# Nanobody mutations at the surface of a VCBS repeat-containing protein

The target was a VCBS repeat-containing protein from the Bacteroidota/Chlorobiota group; the sequence shown may be a single domain of it.

Target sequence: MRVFIFLLILLPVNGLAQELPEWARQRLKAHENIFEVNNDFNPIFYVADFDGDDIPDIAIAVKNKLRDNMSGIIFYLGNETYFLAGGANGFGNAGGDFSWVDEWKIFDKEKTYQITFKENGDIEGDEEVLLNNPAISIRQTEGSGGLIYFNGEKFIWIHQGG

Starting nanobody (VHH), 122 residues: QVQLQESGGGLVQAGGSLRLSCAASGRITDNFVFGWFRQAPGKEREFVAAVSWGSGTTYNADSVKGRFTISRDNAKNTVSLQMNSLKPEDTAVYYCAAADLSRGSGLGYDYWGQGTQVTVSS

## The site and the starting interface

Structures and outcomes here were computed, not measured: each change in binding reflects how a structure prediction model scored that variant's interface. Binder residues are numbered sequentially along the chain, not by an antibody scheme.

The modelled site combined a helix (Arg27 to Ile34), strand residues Phe35 and Glu80 to Leu84, and two loops carrying Leu66, Arg67, Ala88 and Asn89. The binder's CDR3 ran beside the strand, with backbone-to-backbone hydrogen bonds from Leu101 to target Leu84, Gly104 to Tyr82 and Gly106 to Glu80. Its Leu107 lay against Arg27 and Glu80. CDR1 and CDR2 covered the loops, where binder Asn31 bonded to Asn89 and Ser55 to the backbone of Leu66.

Each variant was built from the best design so far, which was replaced only when a variant ranked higher.

## G104A

This variant carried one CDR3 mutation, G104A, and ranked far lower than the starting design, which was kept. Gly104 had shared a backbone-to-backbone hydrogen bond with target Tyr82. With alanine there, the model no longer placed the binder reliably. Alanine adds only a methyl group, so the likely problem was lack of room beside the strand.

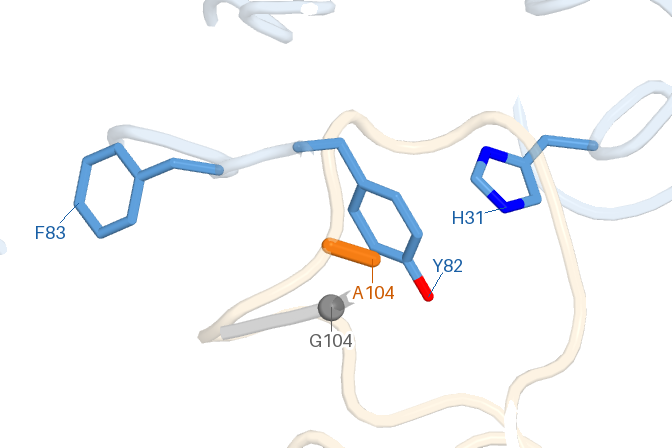
Close-up of G104A laid onto the earlier pose, with the old side chain gray, the new one orange and target residues His31, Tyr82 and Phe83 blue. Only one of the repeated predictions is pictured each time, with dashes for its possible hydrogen bonds; only those that persist from model to model count as bonds in the text.

## A99Y, L107E and Y109E

Three CDR3 mutations were made together: A99Y, L107E and Y109E. Computed binding went down sharply, and none was kept. Ala99 had only grazed target Tyr82, Leu107 had rested on Arg27 and Glu80, and Tyr109 had hydrogen-bonded to Asn33. No dependable placement emerged for the variant. Glutamate at 107 would have put a negative charge near the like-charged Glu80, one possible cost, but the three effects cannot be separated.

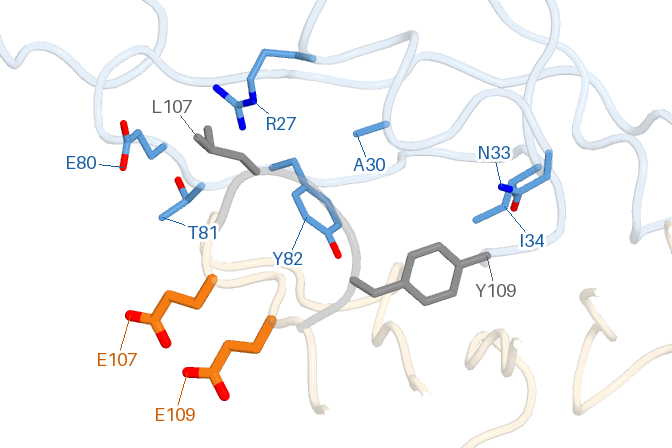
Close-up of L107E and Y109E laid onto the earlier pose, near target residues Arg27, Asn33, Glu80 and Tyr82.

## G54D

The single CDR2 mutation G54D was predicted to be harmful, though less severely than a collapse of the interface, and the starting design stayed in place. Gly54 had made only slight contact with target Arg67, whereas Asp54 formed a salt bridge with it, as opposite charges would suggest. Elsewhere, Leu101 lost its contact and backbone bond with Leu84, and Asp110 lost its hydrogen bond to Tyr82. New CDR3 backbone bonds from Asp100 to Tyr82 and Ser102 to Leu84 offset this only in part. The new salt bridge apparently did not repay the rearrangement.

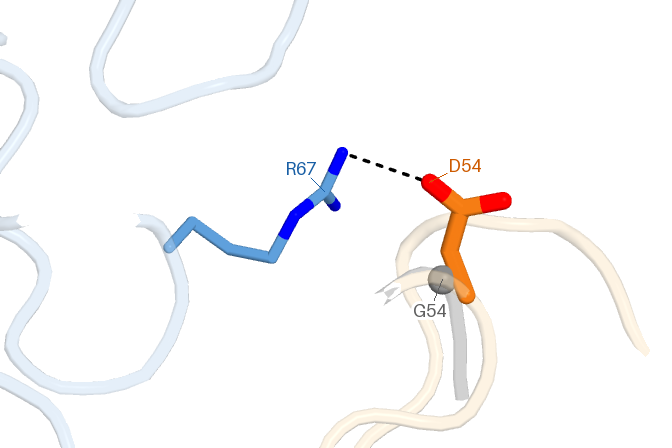
Close-up of G54D with target residue Arg67.

## S55G, L101K and S102F

This variant combined S55G in CDR2 with L101K and S102F in CDR3. Its predicted binding was greatly reduced, so all three mutations were dropped. Ser55 had used its side chain to bond to the backbone of target Leu66, which glycine cannot do. Leu101 had sat against Ile34, Phe35 and Leu84, a greasy setting that probably suits lysine's charge poorly. Ser102 had lightly touched Phe83 and Asn89. The modelled pose was unreliable, and the damage could not be assigned to one mutation.

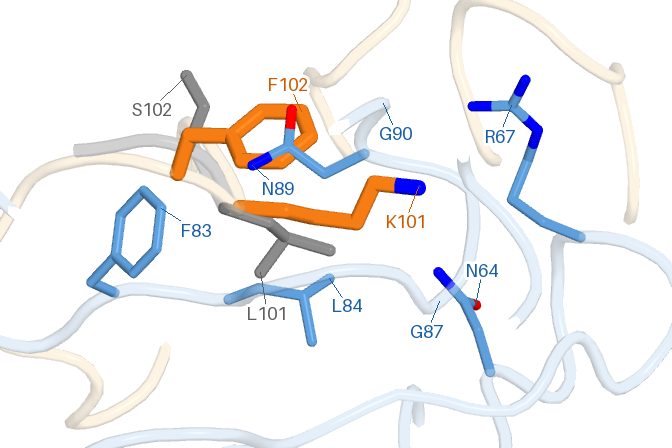
Close-up of L101K and S102F laid onto the earlier pose, near target residues Arg67, Phe83, Leu84 and Asn89.

## S102T, S105T and L107D

Three CDR3 mutations, S102T, S105T and L107D, came together in a variant that ranked higher than the starting design. It became the best design so far, and all three were carried forward.

Thr102 gained a backbone-to-backbone hydrogen bond with target Leu84 and settled against Asn89, where Ser102 had made only passing contact. Thr105 kept the light contacts of Ser105 with Glu80, Thr81 and Tyr82. Asp107 gave up leucine's contacts with Arg27 and Glu80 but gained a backbone hydrogen bond to His31. Asp100 also gained a backbone bond to Tyr82, and Asn31 switched its hydrogen bond from Asn89 to Arg67. The firmer backbone pairing may explain the gain, but no single mutation can claim it.

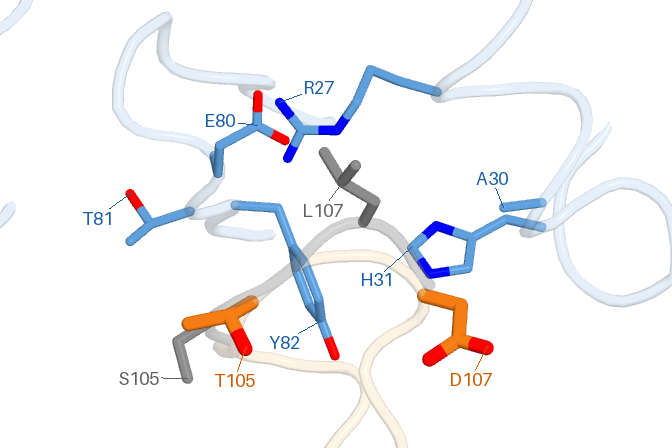
Close-up of L107D and S105T with target residues Arg27, His31, Glu80 and Tyr82.

## N31L, D100S and R103H

N31L in CDR1 was joined by D100S and R103H in CDR3. The variant ranked far lower, and the best design so far was unchanged. In that design, the Asn31 side chain bonded to target Arg67 and to the backbone of Ala88, Asp100 bonded to Tyr82 through its own backbone, and Arg103 lay on Phe83. The model could not settle the new interface. Leucine cannot form side-chain hydrogen bonds, which probably contributed, but the other two mutations may have done as much.

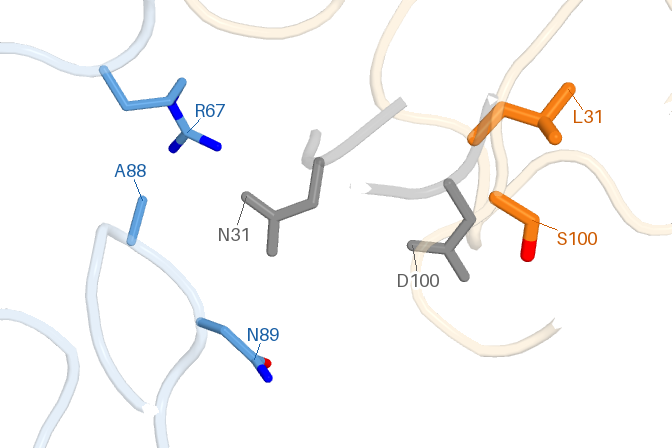
Close-up of N31L and D100S laid onto the earlier pose, near target residues Arg67, Ala88 and Asn89.

## N31G, S55N and G104N

This variant brought together N31G, S55N and G104N, one mutation in each CDR. Computed binding fell steeply, and none was retained. Glycine at 31 removed the side chain that had reached Arg67 and Ala88. Ser55 had been bonded to the backbone of Leu66, and Gly104 had been paired with Tyr82. No trustworthy pose remained. Asparagine is far larger than glycine, so crowding at 104 is a reasonable suspicion, in line with G104A, though not isolated here.

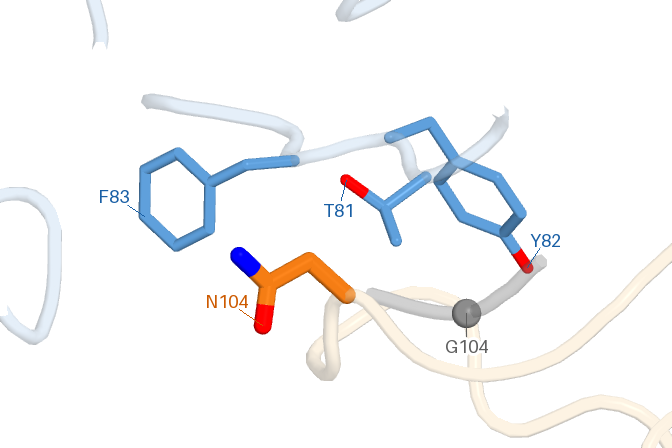
Close-up of G104N laid onto the earlier pose, near target residues Thr81, Tyr82 and Phe83.

## D100E

D100E, a lone CDR3 mutation, was predicted to be strongly harmful and was not kept. Asp100 had met target Tyr82 through a backbone hydrogen bond, not through its side chain. Glutamate keeps the negative charge but is longer, so size rather than charge was the likelier trouble. With the variant's pose uncertain, the contacts do not show how.

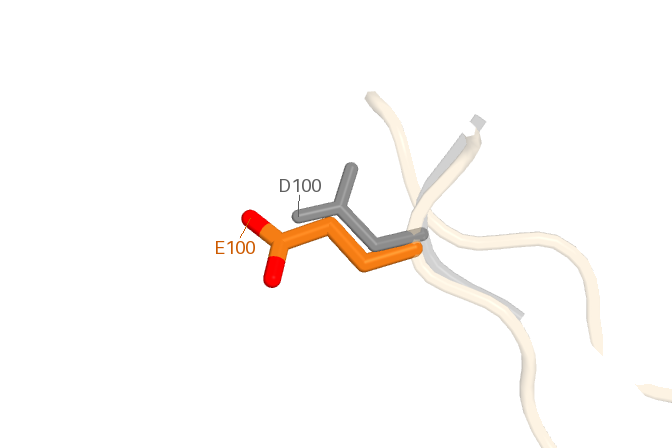
Close-up of D100E laid onto the earlier pose, where no target residue is close enough to be drawn.

## D107N

Changing only CDR3 position 107, D107N sent predicted binding far down, and aspartate was retained. Yet Asn107 kept the backbone hydrogen bond to target His31 and even added contact with Ala30. The contacts therefore do not explain the drop. What plainly changed was the loss of a negative charge at nearly constant size, which suggests that the charge itself mattered.

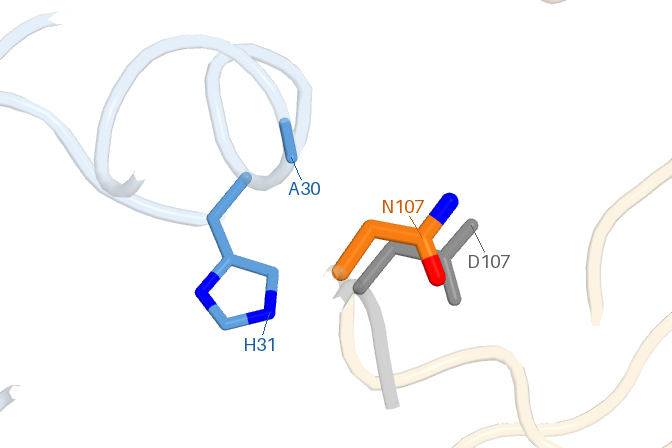
Close-up of D107N with target residues Ala30 and His31.

## N31D

N31D, made alone in CDR1, ranked far lower than the best design so far, which stood. Asp31 formed a salt bridge with target Arg67, but the side-chain hydrogen bond to the backbone of Ala88 was gone. The inference is that asparagine's value lay in serving both neighbors, and that a stronger charge interaction with one did not make up for losing the other.

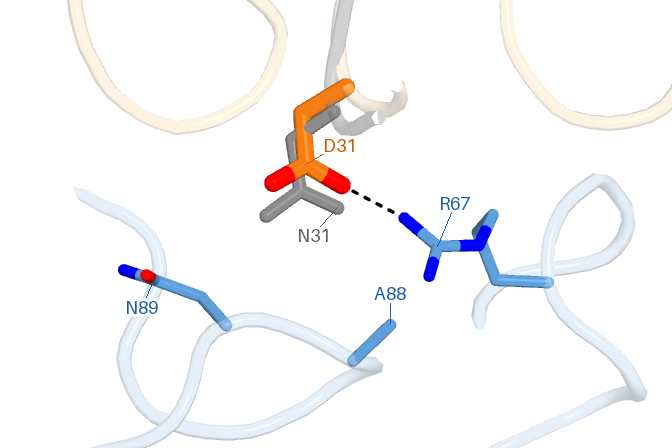
Close-up of N31D with target residues Arg67, Ala88 and Asn89.

## R103P

The single CDR3 mutation R103P greatly reduced predicted binding and was rejected. Arg103 had rested on target Phe83. Proline is shorter and has a rigid ring, so it probably could not preserve both that contact and the loop's shape. The model offered no firm pose to confirm this.

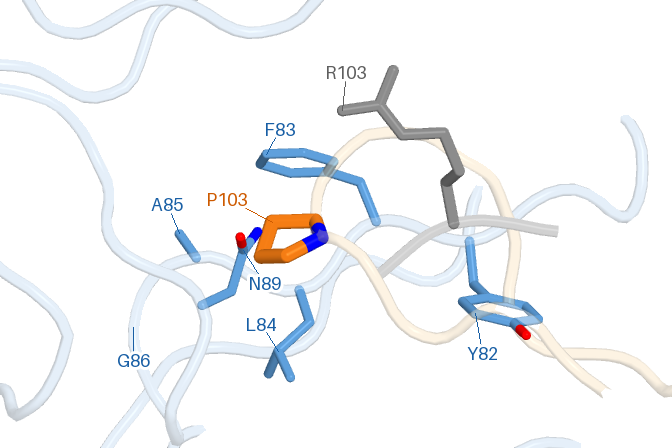
Close-up of R103P laid onto the earlier pose, near target residues Tyr82, Phe83, Leu84 and Asn89.

## L101Y

L101Y, again alone in CDR3, left computed binding essentially unchanged, and leucine stayed. Leu101 had rested on target Ile34. Tyr101 touched Ile34, Arg67, Leu84 and Ala88 and hydrogen-bonded to Arg67. In exchange, Asn31 lost its own bond to Arg67, and Tyr59 moved off Leu66. The gains and losses seem to have roughly cancelled.

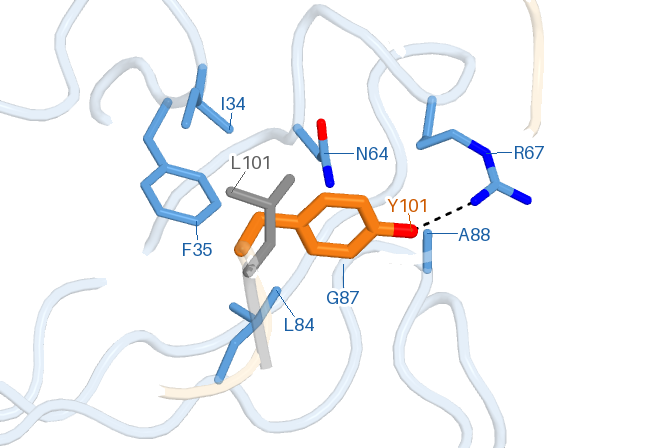
Close-up of L101Y with target residues Ile34, Arg67, Leu84 and Ala88.

## V33Q

With the single CDR1 mutation V33Q, predicted binding was improved. The variant became the best design so far, and Gln33 was carried forward alongside Thr102, Thr105 and Asp107. Val33 had made slight contact with target Leu66; Gln33 lightly touched both Ile34 and Leu66. So small a change in contact hardly accounts for the gain. A polar side chain may simply have suited this partly open edge better.

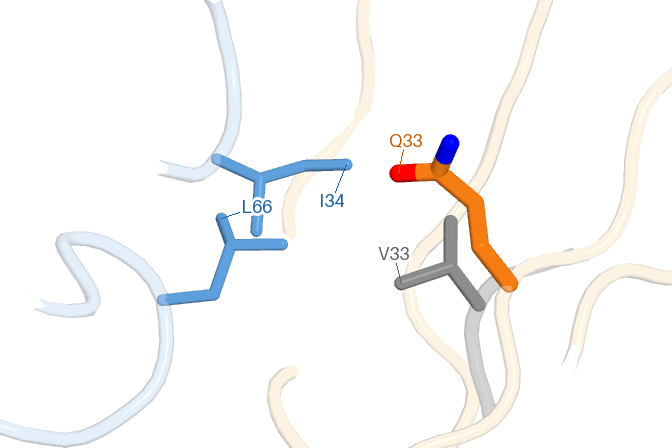
Close-up of V33Q with target residues Ile34 and Leu66.

## Q33F, S55V and T57M

Q33F in CDR1 was combined with S55V and T57M in CDR2, and the variant ranked far lower. All three were discarded. Gln33 and Ser55 had made light contact near target Leu66, while Thr57 had rested more firmly on it. Each mutation exchanged a polar side chain for a nonpolar one. Grease near a leucine might sound attractive, but the model found no convincing pose, and the culprit remains unknown.

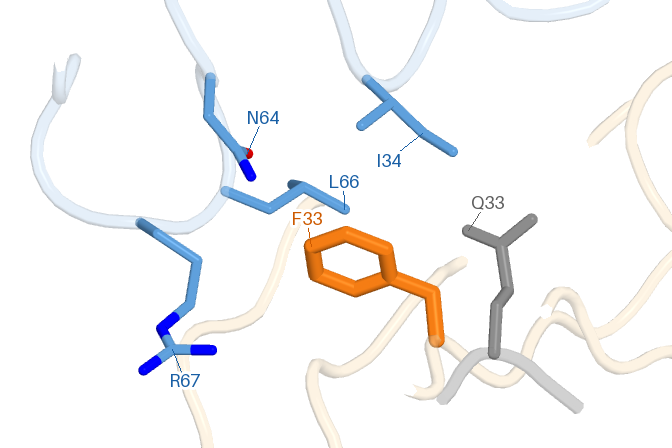
Close-up of Q33F with target residues Ile34, Leu66 and Arg67.

## G106S

G106S, one small mutation in CDR3, was predicted to be severely harmful and was not adopted. Gly106 had shared a backbone-to-backbone hydrogen bond with target Glu80. Once serine was introduced, the interface could no longer be placed with confidence. As at Gly104, even a small side chain was probably too much beside the strand.

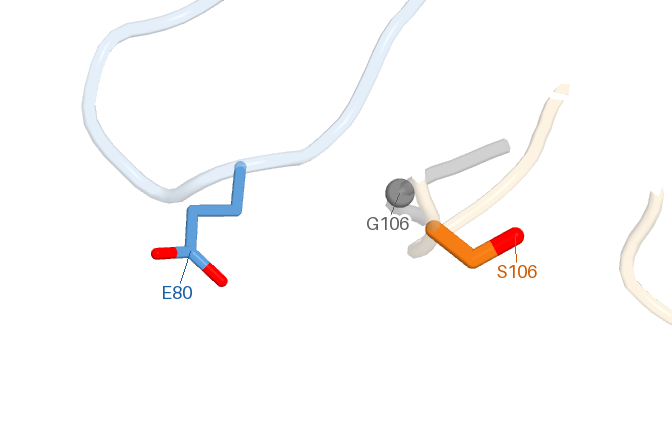
Close-up of G106S with target residue Glu80.

## N31S

On its own, the CDR1 mutation N31S pushed computed binding far down, so Asn31 remained. Its hydrogen bonds to target Arg67 and the backbone of Ala88 both disappeared, and Ser31 held no lasting contact with the target. Serine is polar but shorter, and probably did not reach.

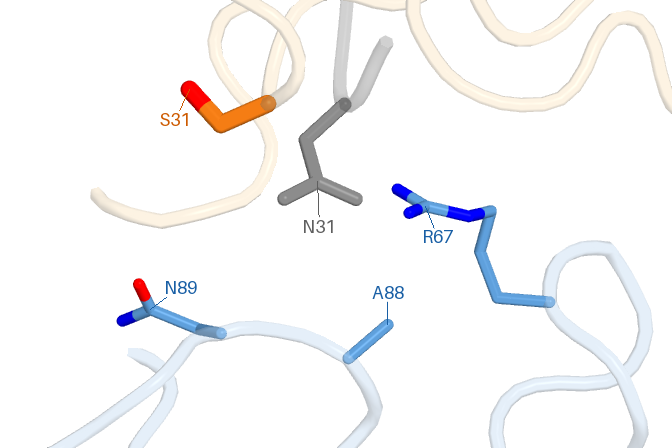
Close-up of N31S with target residues Arg67, Ala88 and Asn89.

## N31W, T57A and T105E

N31W, T57A and T105E placed one mutation in each CDR. The variant ranked far lower, and the best design so far was kept. Trp31 lay against target Asn89 but lost the bonds to Arg67 and Ala88. Ala57 still rested on Leu66, and Glu105 kept the light strand contacts. Gln33 gained contact with Ile34 and Leu66, yet CDR3 lost the Thr102 bond to Leu84, the Arg103 contact with Phe83 and the Asp107 bond to His31. Tryptophan's bulk may have disturbed the fit, but the mutations were not separated.

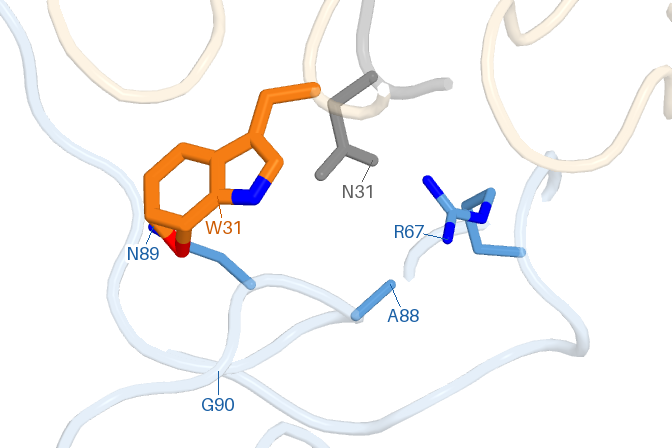
Close-up of N31W with target residues Arg67, Ala88, Asn89 and Gly90.

## Q33V, T102S and D107N

This variant combined Q33V in CDR1 with T102S and D107N in CDR3. Predicted binding was reduced, plainly though not drastically, and none of the three was kept. Val33 rested on target Leu66, Ser102 preserved threonine's contacts with Leu84 and Asn89, and Asn107 kept its backbone bond to His31. Asn31, however, turned from Arg67 and Ala88 back to Asn89. That shift, together with the lost charge at 107, may account for the decline, though the shares are unknown.

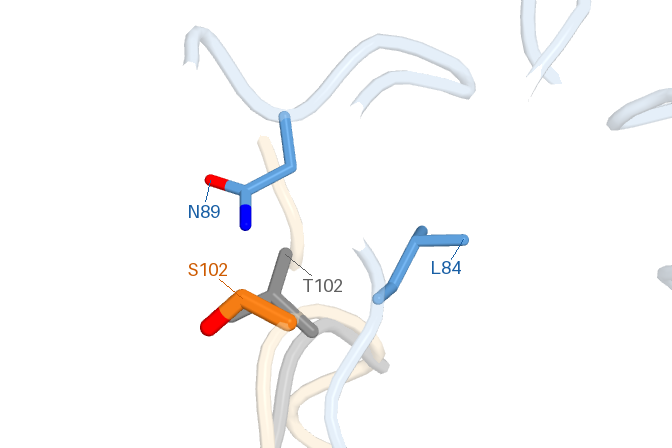
Close-up of T102S with target residues Leu84 and Asn89.

## The final design

The best design overall carried V33Q, S102T, S105T and L107D, and its predicted binding was far better than that of the starting nanobody.

Final nanobody: QVQLQESGGGLVQAGGSLRLSCAASGRITDNFQFGWFRQAPGKEREFVAAVSWGSGTTYNADSVKGRFTISRDNAKNTVSLQMNSLKPEDTAVYYCAAADLTRGTGDGYDYWGQGTQVTVSS

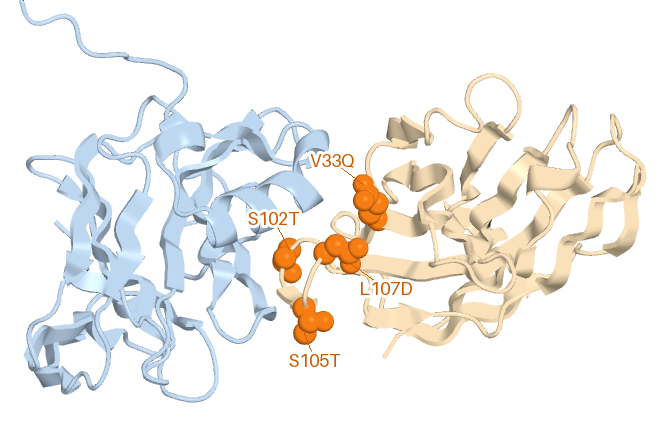
The whole final complex, with the target pale blue, the binder pale orange and side chains that differ from the start shown as orange spheres.

## What this target wants from a binder

The predictions favored a CDR3 that paired closely with the target strand from Glu80 to Leu84. Gly104 and Gly106 belonged at its center: alanine at 104 and serine at 106 were each strongly harmful alone, so side chains there are best avoided. Asp100 was also sensitive, with even glutamate disfavored. Arg103 suited the surface of Phe83, and proline did not replace it.

At position 31, asparagine was favored for its bonds to Arg67 and the backbone of Ala88. Aspartate and serine were each far worse alone; leucine, glycine and tryptophan appeared only in poor combinations. Aspartate was favored over asparagine at 107, while glutamate there was never tested alone. Glutamine was favored over valine at 33.

Position 101 accepted leucine or tyrosine, both able to cover Ile34; lysine was seen only in a poor combination. Threonine at 102 and 105 came with a gain but was never isolated. Near Leu66, Ser55 and Thr57 remained the safer choices, with their replacements tested only in groups. A new salt bridge to Arg67, whether from position 31 or 54, was no bargain when it cost established contacts.